The target is an ADF-H domain-containing protein from Chytridiomycetes: MANNTCDIDNGVLESFKKFRFRKAKSNAALVLKIDPKQLMIVEDETHENVTIDDLASELPDTSPRYIVLSYENKHDDGRVSYPLVGLFYCPDGSSDQSRMLYASAKSYVFQKADISGKIYDLNEAEELTDSWLAERLKGSSTRP

The starting binder is an antibody Fv: VH: QITLKESGPTLVKPTQTLTLTCTVSGFSLKRNRIHWIRQPPGKALEWLGVIRAMGVKQYNAAFMSRLTITKDNSKNQVVLTMNNMDPVDTATYYCARSQGGAKWVDYWGQGTLVTVSS VL: DIQMTQSPSSLSASVGDRVTITCKASQDIIWELAWYQQKPGKAPKLLIYDASIRHTGVPDRFSGSGYGTDFTFTISSLQPEDIATYFCQQTYKPPYTFGQGTKLEIK

Backbone model:
Amino acid sequence: MANNTCDIDNGVLESFKKFRFRKAKSNAALVLKIDPKQLMIVEDETHENVTIDDLASELPDTSPRYIVLSYENKHDDGRVSYPLVGLFYCPDGSSDQSRMLYASAKSYVFQKADISGKIYDLNEAEELTDSWLAERLKGSSTRP
Amino acid sequence: QITLKESGPTLVKPTQTLTLTCTVSGFSLKRNRIHWIRQPPGKALEWLGVIRAMGVKQYNAAFMSRLTITKDNSKNQVVLTMNNMDPVDTATYYCARSQGGAKWVDYWGQGTLVTVSS
Amino acid sequence: DIQMTQSPSSLSASVGDRVTITCKASQDIIWELAWYQQKPGKAPKLLIYDASIRHTGVPDRFSGSGYGTDFTFTISSLQPEDIATYFCQQTYKPPYTFGQGTKLEIK
Repeated sequence: MANNTCDIDNGVLESFKKFRFRKAKSNAALVLKIDPKQLMIVEDETHENVTIDDLASELPDTSPRYIVLSYENKHDDGRVSYPLVGLFYCPDGSSDQSRMLYASAKSYVFQKADISGKIYDLNEAEELTDSWLAERLKGSSTRP
Repeated sequence: QITLKESGPTLVKPTQTLTLTCTVSGFSLKRNRIHWIRQPPGKALEWLGVIRAMGVKQYNAAFMSRLTITKDNSKNQVVLTMNNMDPVDTATYYCARSQGGAKWVDYWGQGTLVTVSS
Repeated sequence: DIQMTQSPSSLSASVGDRVTITCKASQDIIWELAWYQQKPGKAPKLLIYDASIRHTGVPDRFSGSGYGTDFTFTISSLQPEDIATYFCQQTYKPPYTFGQGTKLEIK
């Protein structure tokens, strides 16, 4: 019975499907923003074949973003996996109104992206590193 | 202190190739985008293209066939190359910075006037 | 490409006057519009981004508003140092196009 704060643009829903079924052996990121007048989640940018450092360099200092990340996770034992990860980027430079709006739609966005267990928050672009992601993903890598 | 400075020839003959260098200081090209923008005398600014922090380039389709933007992060330099110059390309050429994923530019170079004439 | 149309192309006003410049986009650009000031012989300077947010160090007399296709830039009380040409730019989709400019003069 939860009412949705924002709608999701149809183009974004199609991109969720593409990311869900992506076969490429590289990082890809779908960066999303909210249109605050229409209360609509829309695409900001899509990055293919991107390093985590480069993705971090493309995040704005003054407004939040949602990120759907197909991540190339290189495990300590040499295995490589490609989990779908949700990132809620909410920098300190954002207005309180913007933070509240993005927080209110967070669960719905990642639910529609079919991401439930690998959703992580960050407050500064500099936090987003391979080591940071690997640390968070260790808790979810309990299966052989 | 954040600065950008354009350098290169001020006079170019028609059909020649223009090469301009933007030298930056006070910020890293690894974390900032550099746009090239020109202004023909008495006319509106024209956005030519951008090189992103990760090295991806985006060009205005109107110039795409003759425009190349490259960079060298270690030299703090971004280079604009424009082939087949024509008198209508006479303009002041600027490089300008945008931070992170911002699309608006916050710091501009002083600009360099390039005249294309025979 | 998204066309940006400014009006008026020029205007004269007295010190202390309220000045309004408009910018229209050929398609919806949400809030992604910037305003620049360019004084003669100098590079443009960023005043407003995201339609209404003043860049650091910009005086309070400069403001912006708008959403979608219609945008307004206002100087609440014109000062002598505000003589310049003012440009809008859409920052929604490349190419990030500029308006033709508005030349502002003091009577």

The site is largely acidic, with target D44, E45, D54, E58, D61 and E126, though it also includes basic K33, K37 and R65. At the start, heavy-chain R31, R33, R52 and K103 form salt bridges with target acids, while light-chain W31, E32 and Y67 meet the target stretch from K33 to K37. Numbering is sequential along each chain. All structures and binding effects here, however plausible, are computed rather than measured. Each variant is compared with the incumbent, the best design so far.

How does heavy-chain A102E affect affinity for the target?

Prediction: Affinity increases, and the edit is kept. In CDR-H3, alanine makes no lasting contact, whereas glutamate lies against target P60 and forms a salt bridge with target R65. That pairing probably outweighs the loss of a hydrogen bond between heavy-chain Q99 and target D61.

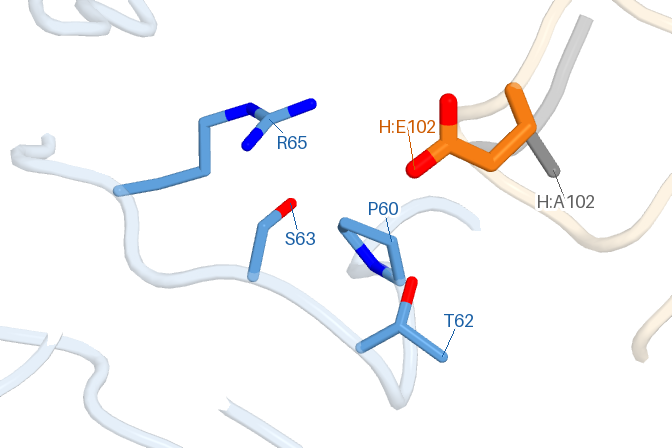
Heavy-chain A102E, with the old side chain gray, the new one orange, and target P60, T62, S63 and R65 blue. Here and below, any dashes link polar atoms that lie close in one sampled model; only those that persist from model to model count as bonds in the text.

Is heavy-chain M54I likely to hurt the interaction?

Prediction: Yes, it likely does, so methionine stays. This CDR-H2 methionine touches target V50, D54 and E58, while isoleucine reaches only D54. A side chain that branches close to the backbone may fit poorly here.

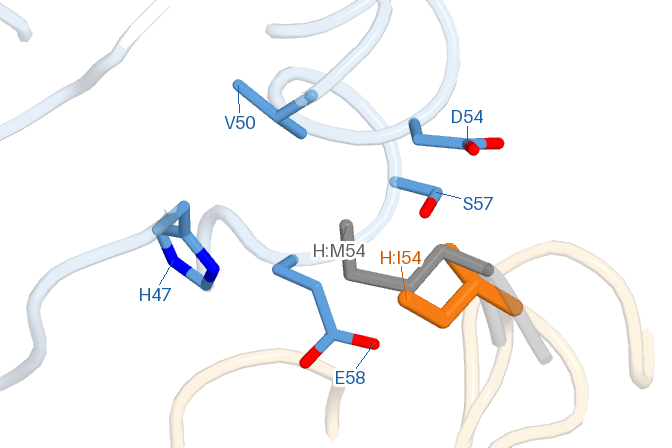
Heavy-chain M54I beside target V50, D54 and E58.

Verdict on light-chain W31R?

Prediction: Strongly detrimental, and the incumbent stands. The CDR-L1 tryptophan spreads across target K33, I34, D35 and P36. With arginine, the binder cannot be placed reliably, so its new contacts are unknown. Losing a broad ring and adding positive charge near target K33 could both contribute.

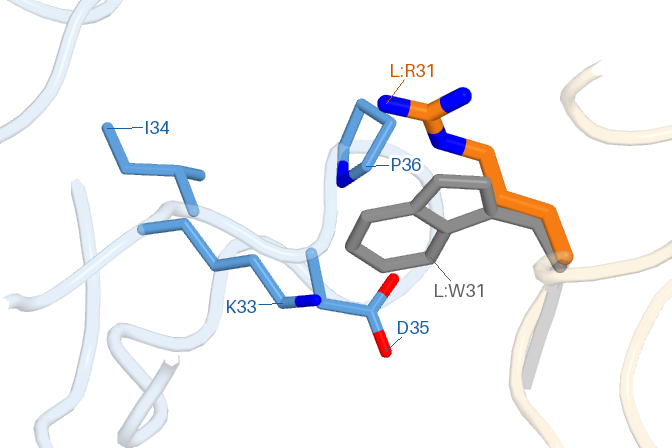
Light-chain W31R, laid onto the incumbent's pose, with target K33, I34, D35 and P36.

What does heavy-chain Q99H do to affinity?

Prediction: Affinity decreases, and the edit is dropped. The CDR-H3 glutamine only grazes target D61, while histidine presses against it and forms a hydrogen bond. Elsewhere, despite some gains, heavy-chain E102 loses target P60, light-chain W31 loses target P36, and light-chain Y67 loses its hydrogen bond to target D35. The local gain may come at the expense of the wider fit.

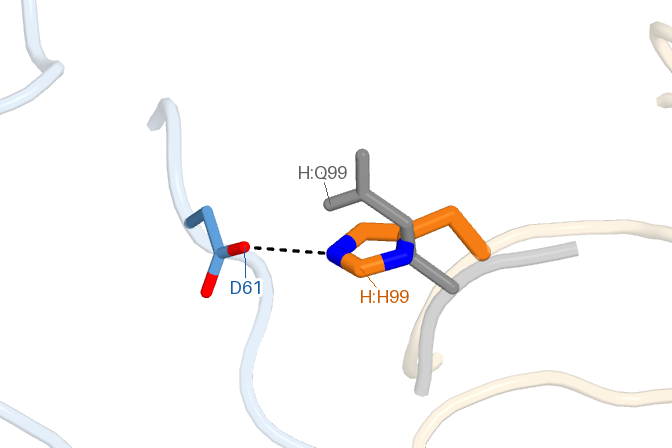
Heavy-chain Q99H beside target D61.

Would heavy-chain E102Y harm binding?

Prediction: Yes, it probably would, so glutamate remains. Tyrosine still rests on target P60 and adds a hydrogen bond to target T62, but gives up the salt bridge to target R65. Since glutamate outranks both alanine and tyrosine, its charge seems to be what matters.

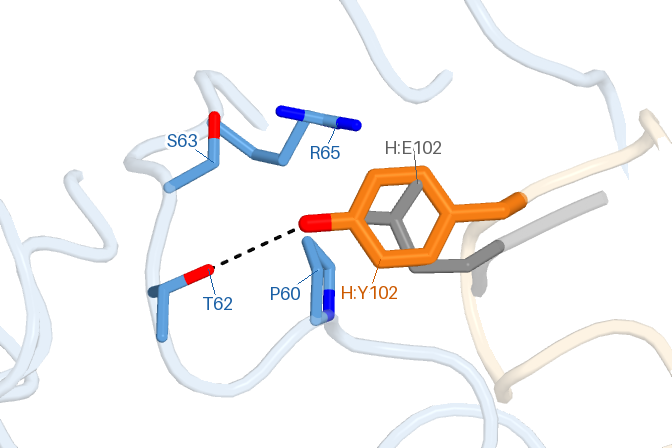
Heavy-chain E102Y with target P60, T62, S63 and R65.

What is the verdict on heavy-chain G100A?

Prediction: Neutral, and glycine is retained. This CDR-H3 glycine skims target S57 through P60. Alanine settles against target E58, with a mix of gains and losses elsewhere. There appears to be room for a methyl group, but no reward for it.

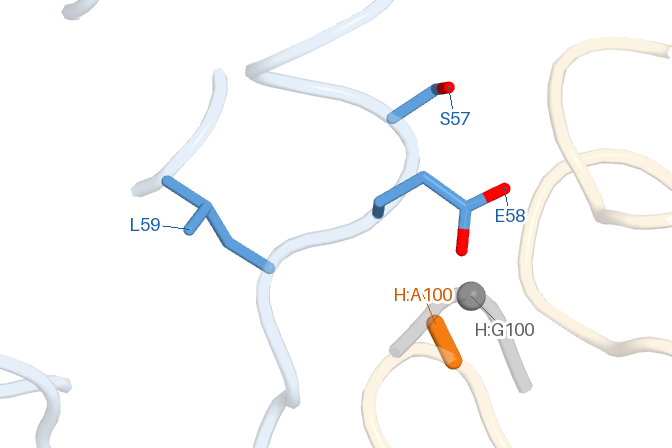
Heavy-chain G100A near target S57, E58 and L59.

How does affinity respond to heavy-chain G100D?

Prediction: It falls sharply, and the incumbent holds. No dependable arrangement of the complex emerges, so there are no new contacts to read. Glycine sits next to target E58, which suggests that an aspartate here would be repelled.

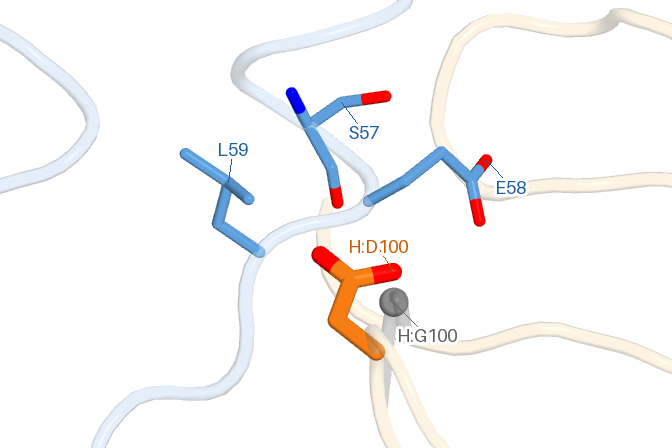
Heavy-chain G100D near target S57, E58 and L59.

Is light-chain I30R likely to weaken the interaction?

Prediction: No, it should help greatly, and this variant becomes the incumbent. In CDR-L1, isoleucine just brushes target D35, and arginine makes equally faint contact with target V42 and E43. Elsewhere, light-chain W31 gains target V42, and heavy-chain Q99 and G101 gain hydrogen bonds to target D61 and R65, respectively. The arginine's own contacts do not explain so large an effect, though longer-range attraction to the acidic site may contribute.

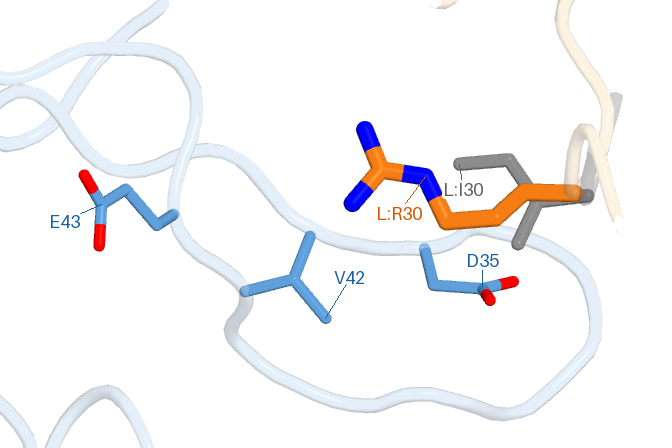
Light-chain I30R with target D35, V42 and E43.

Verdict on heavy-chain M54N?

Prediction: Neutral, so the incumbent is unchanged. Methionine touches target D54 and E58, and asparagine only D54. Heavy-chain R52 and A53 pick up contacts with target E58, which may compensate, while heavy-chain K103 loses its salt bridge to target D44. A long hydrophobic side chain seems optional here.

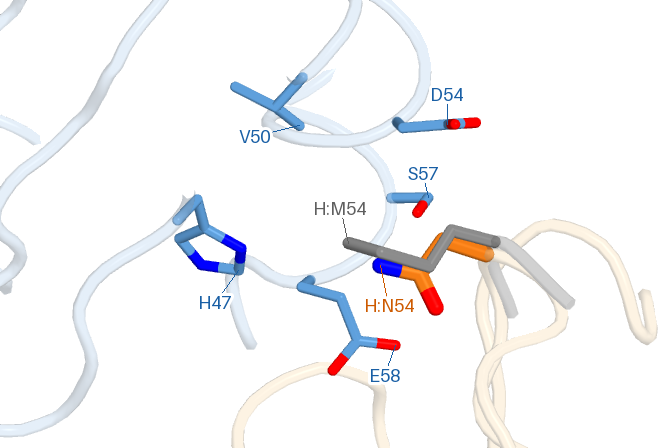
Heavy-chain M54N beside target V50, D54 and E58.

What effect does heavy-chain M54I have on affinity with light-chain R30 in place?

Prediction: Affinity again decreases, and methionine stays. Isoleucine keeps target D54 and loses target E58. Asparagine does the same without penalty, so that loss alone cannot explain the result. Isoleucine's branched shape is a plausible cause.

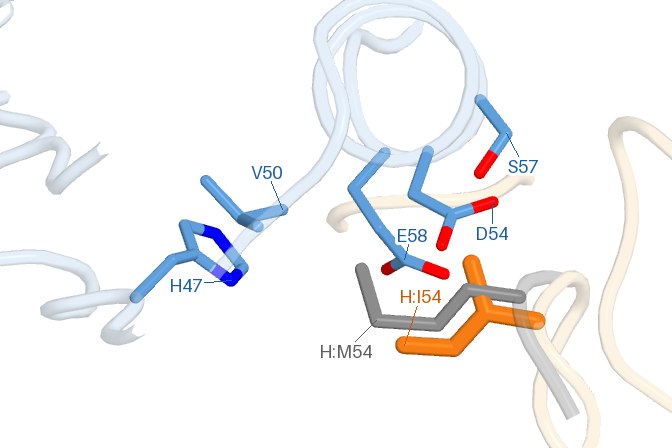
Heavy-chain M54I among target H47, V50, D54, S57 and E58.

Is heavy-chain G100D likely to hurt the present incumbent?

Prediction: Yes, severely, and it is set aside. Where glycine makes only glancing contact, aspartate pushes against target E58, and neighboring heavy-chain G101 loses its backbone hydrogen bond to that residue. This supports the inference that the two acids repel each other.

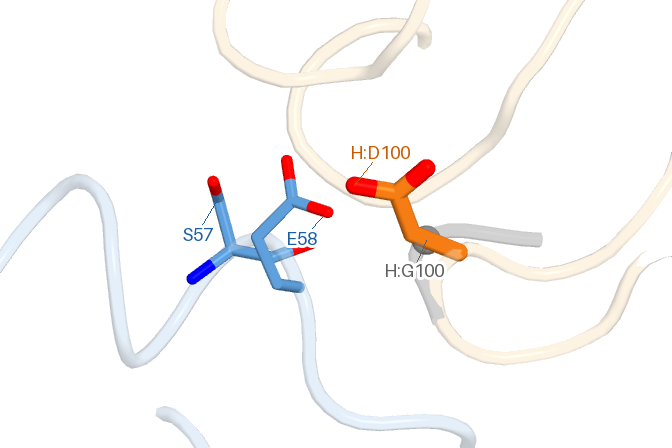
Heavy-chain G100D beside target S57 and E58.

What is the verdict on heavy-chain R52L?

Prediction: Beneficial, and the edit is carried forward. The CDR-H2 arginine forms a salt bridge with target E45, whereas leucine leans on target E58. The backbones of heavy-chain A53 and M54 both gain hydrogen bonds to that same E58. The smaller side chain may let the loop settle closer, while heavy-chain R33 and K103 still pair with target E45.

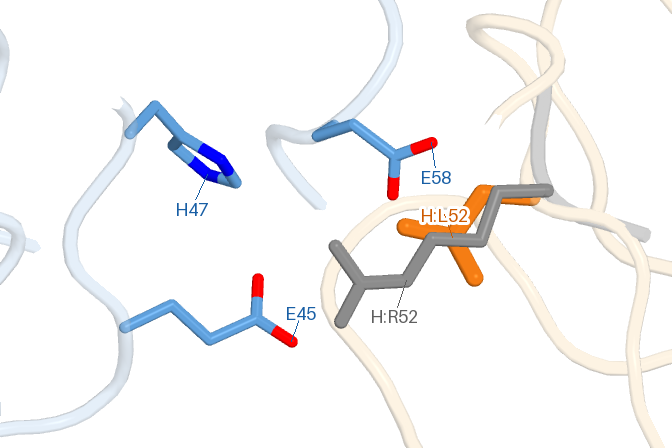
Heavy-chain R52L with target E45, H47 and E58.

How does heavy-chain G100N change affinity?

Prediction: Affinity decreases, so glycine remains. Asparagine makes more contact than glycine, lying against target E58 and hydrogen bonding to the backbone of target L59. However, heavy-chain Q99 loses its hold on target P60 and D61, and heavy-chain R31 loses its salt bridge to target E126. Even without charge, a residue larger than alanine may unsettle this loop.

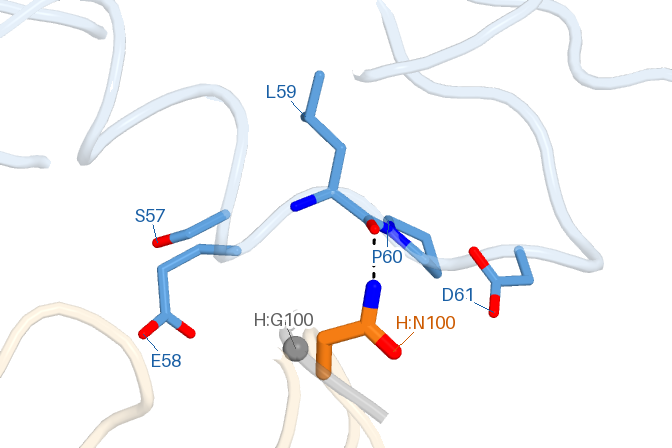
Heavy-chain G100N alongside target S57 through D61.

Would heavy-chain R31Y damage the interaction?

Prediction: No, binding probably stays about the same, and arginine is kept. This CDR-H1 arginine hydrogen bonds to the target backbone at A56, S57 and L59 and pairs with target D61 and E126. Tyrosine instead rests against target S57 and E126. That packing, with a new salt bridge between heavy-chain K30 and target D53, may offset the lost polar contacts.

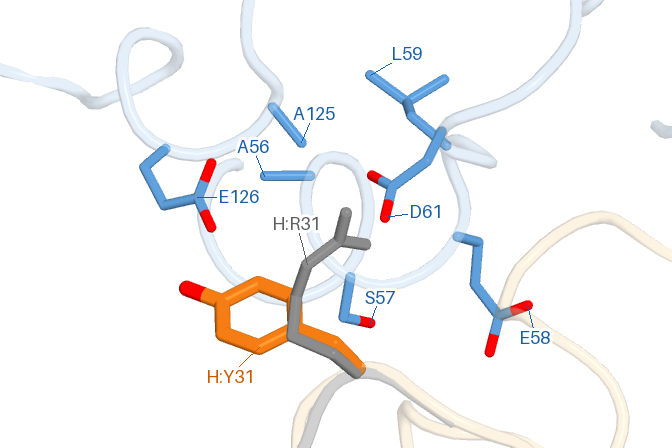
Heavy-chain R31Y with target A56, S57, L59, D61 and E126.

Verdict on heavy-chain K30D?

Prediction: Neutral, and the edit is not adopted. Lysine and aspartate alike scarcely reach target S57 from CDR-H1. Heavy-chain R31 loses its bonds to target S57 and E126 at no evident cost. The position seems peripheral enough to tolerate a charge reversal.

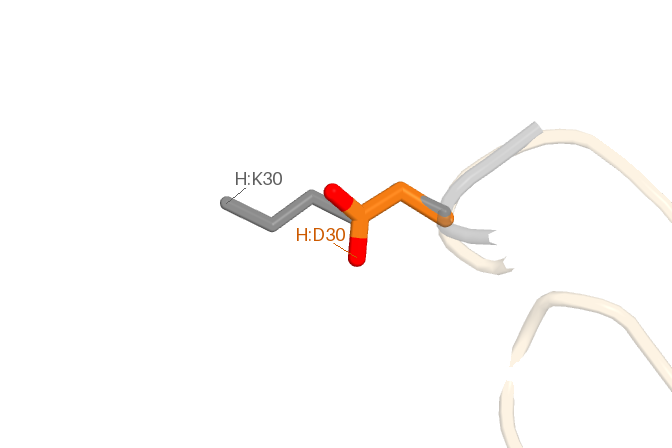
Heavy-chain K30D, with no target residue close enough to be drawn.

The best design combines heavy-chain A102E and R52L with light-chain I30R. It is predicted to bind far better than the start, with a confidently modelled interface.

Its sequence is: VH: QITLKESGPTLVKPTQTLTLTCTVSGFSLKRNRIHWIRQPPGKALEWLGVILAMGVKQYNAAFMSRLTITKDNSKNQVVLTMNNMDPVDTATYYCARSQGGEKWVDYWGQGTLVTVSS VL: DIQMTQSPSSLSASVGDRVTITCKASQDIRWELAWYQQKPGKAPKLLIYDASIRHTGVPDRFSGSGYGTDFTFTISSLQPEDIATYFCQQTYKPPYTFGQGTKLEIK

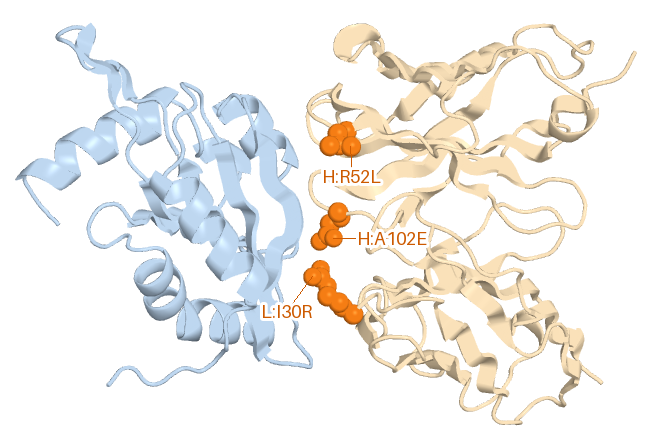
The final complex, with the target pale blue, the binder pale orange, and side chains that differ from the start as orange spheres.

The predictions favor a binder that matches this target's charges locally. Heavy-chain R33 and K103 supply positive charge to the target's D44, E45 and E58 cluster, while heavy-chain position 102 does best with an acid facing target R65. Around target E58, they favor leucine over arginine at heavy-chain 52, methionine or asparagine at 54, and glycine or alanine at 100, probably because these let the loop backbones form hydrogen bonds. Heavy-chain 31 accepts arginine or tyrosine, and 30 accepts either charge.

On the light chain, the favored set is arginine at 30 and a broad tryptophan ring at 31, supported by E32 pairing with target K33 and Y67 bonding to target D35.

Above all, the predictions argue against aspartate at heavy-chain 100 and arginine in place of light-chain W31. They also disfavor heavy-chain I54, H99, N100 and Y102. An added hydrogen bond or a lost salt bridge is best judged by what happens across the whole interface.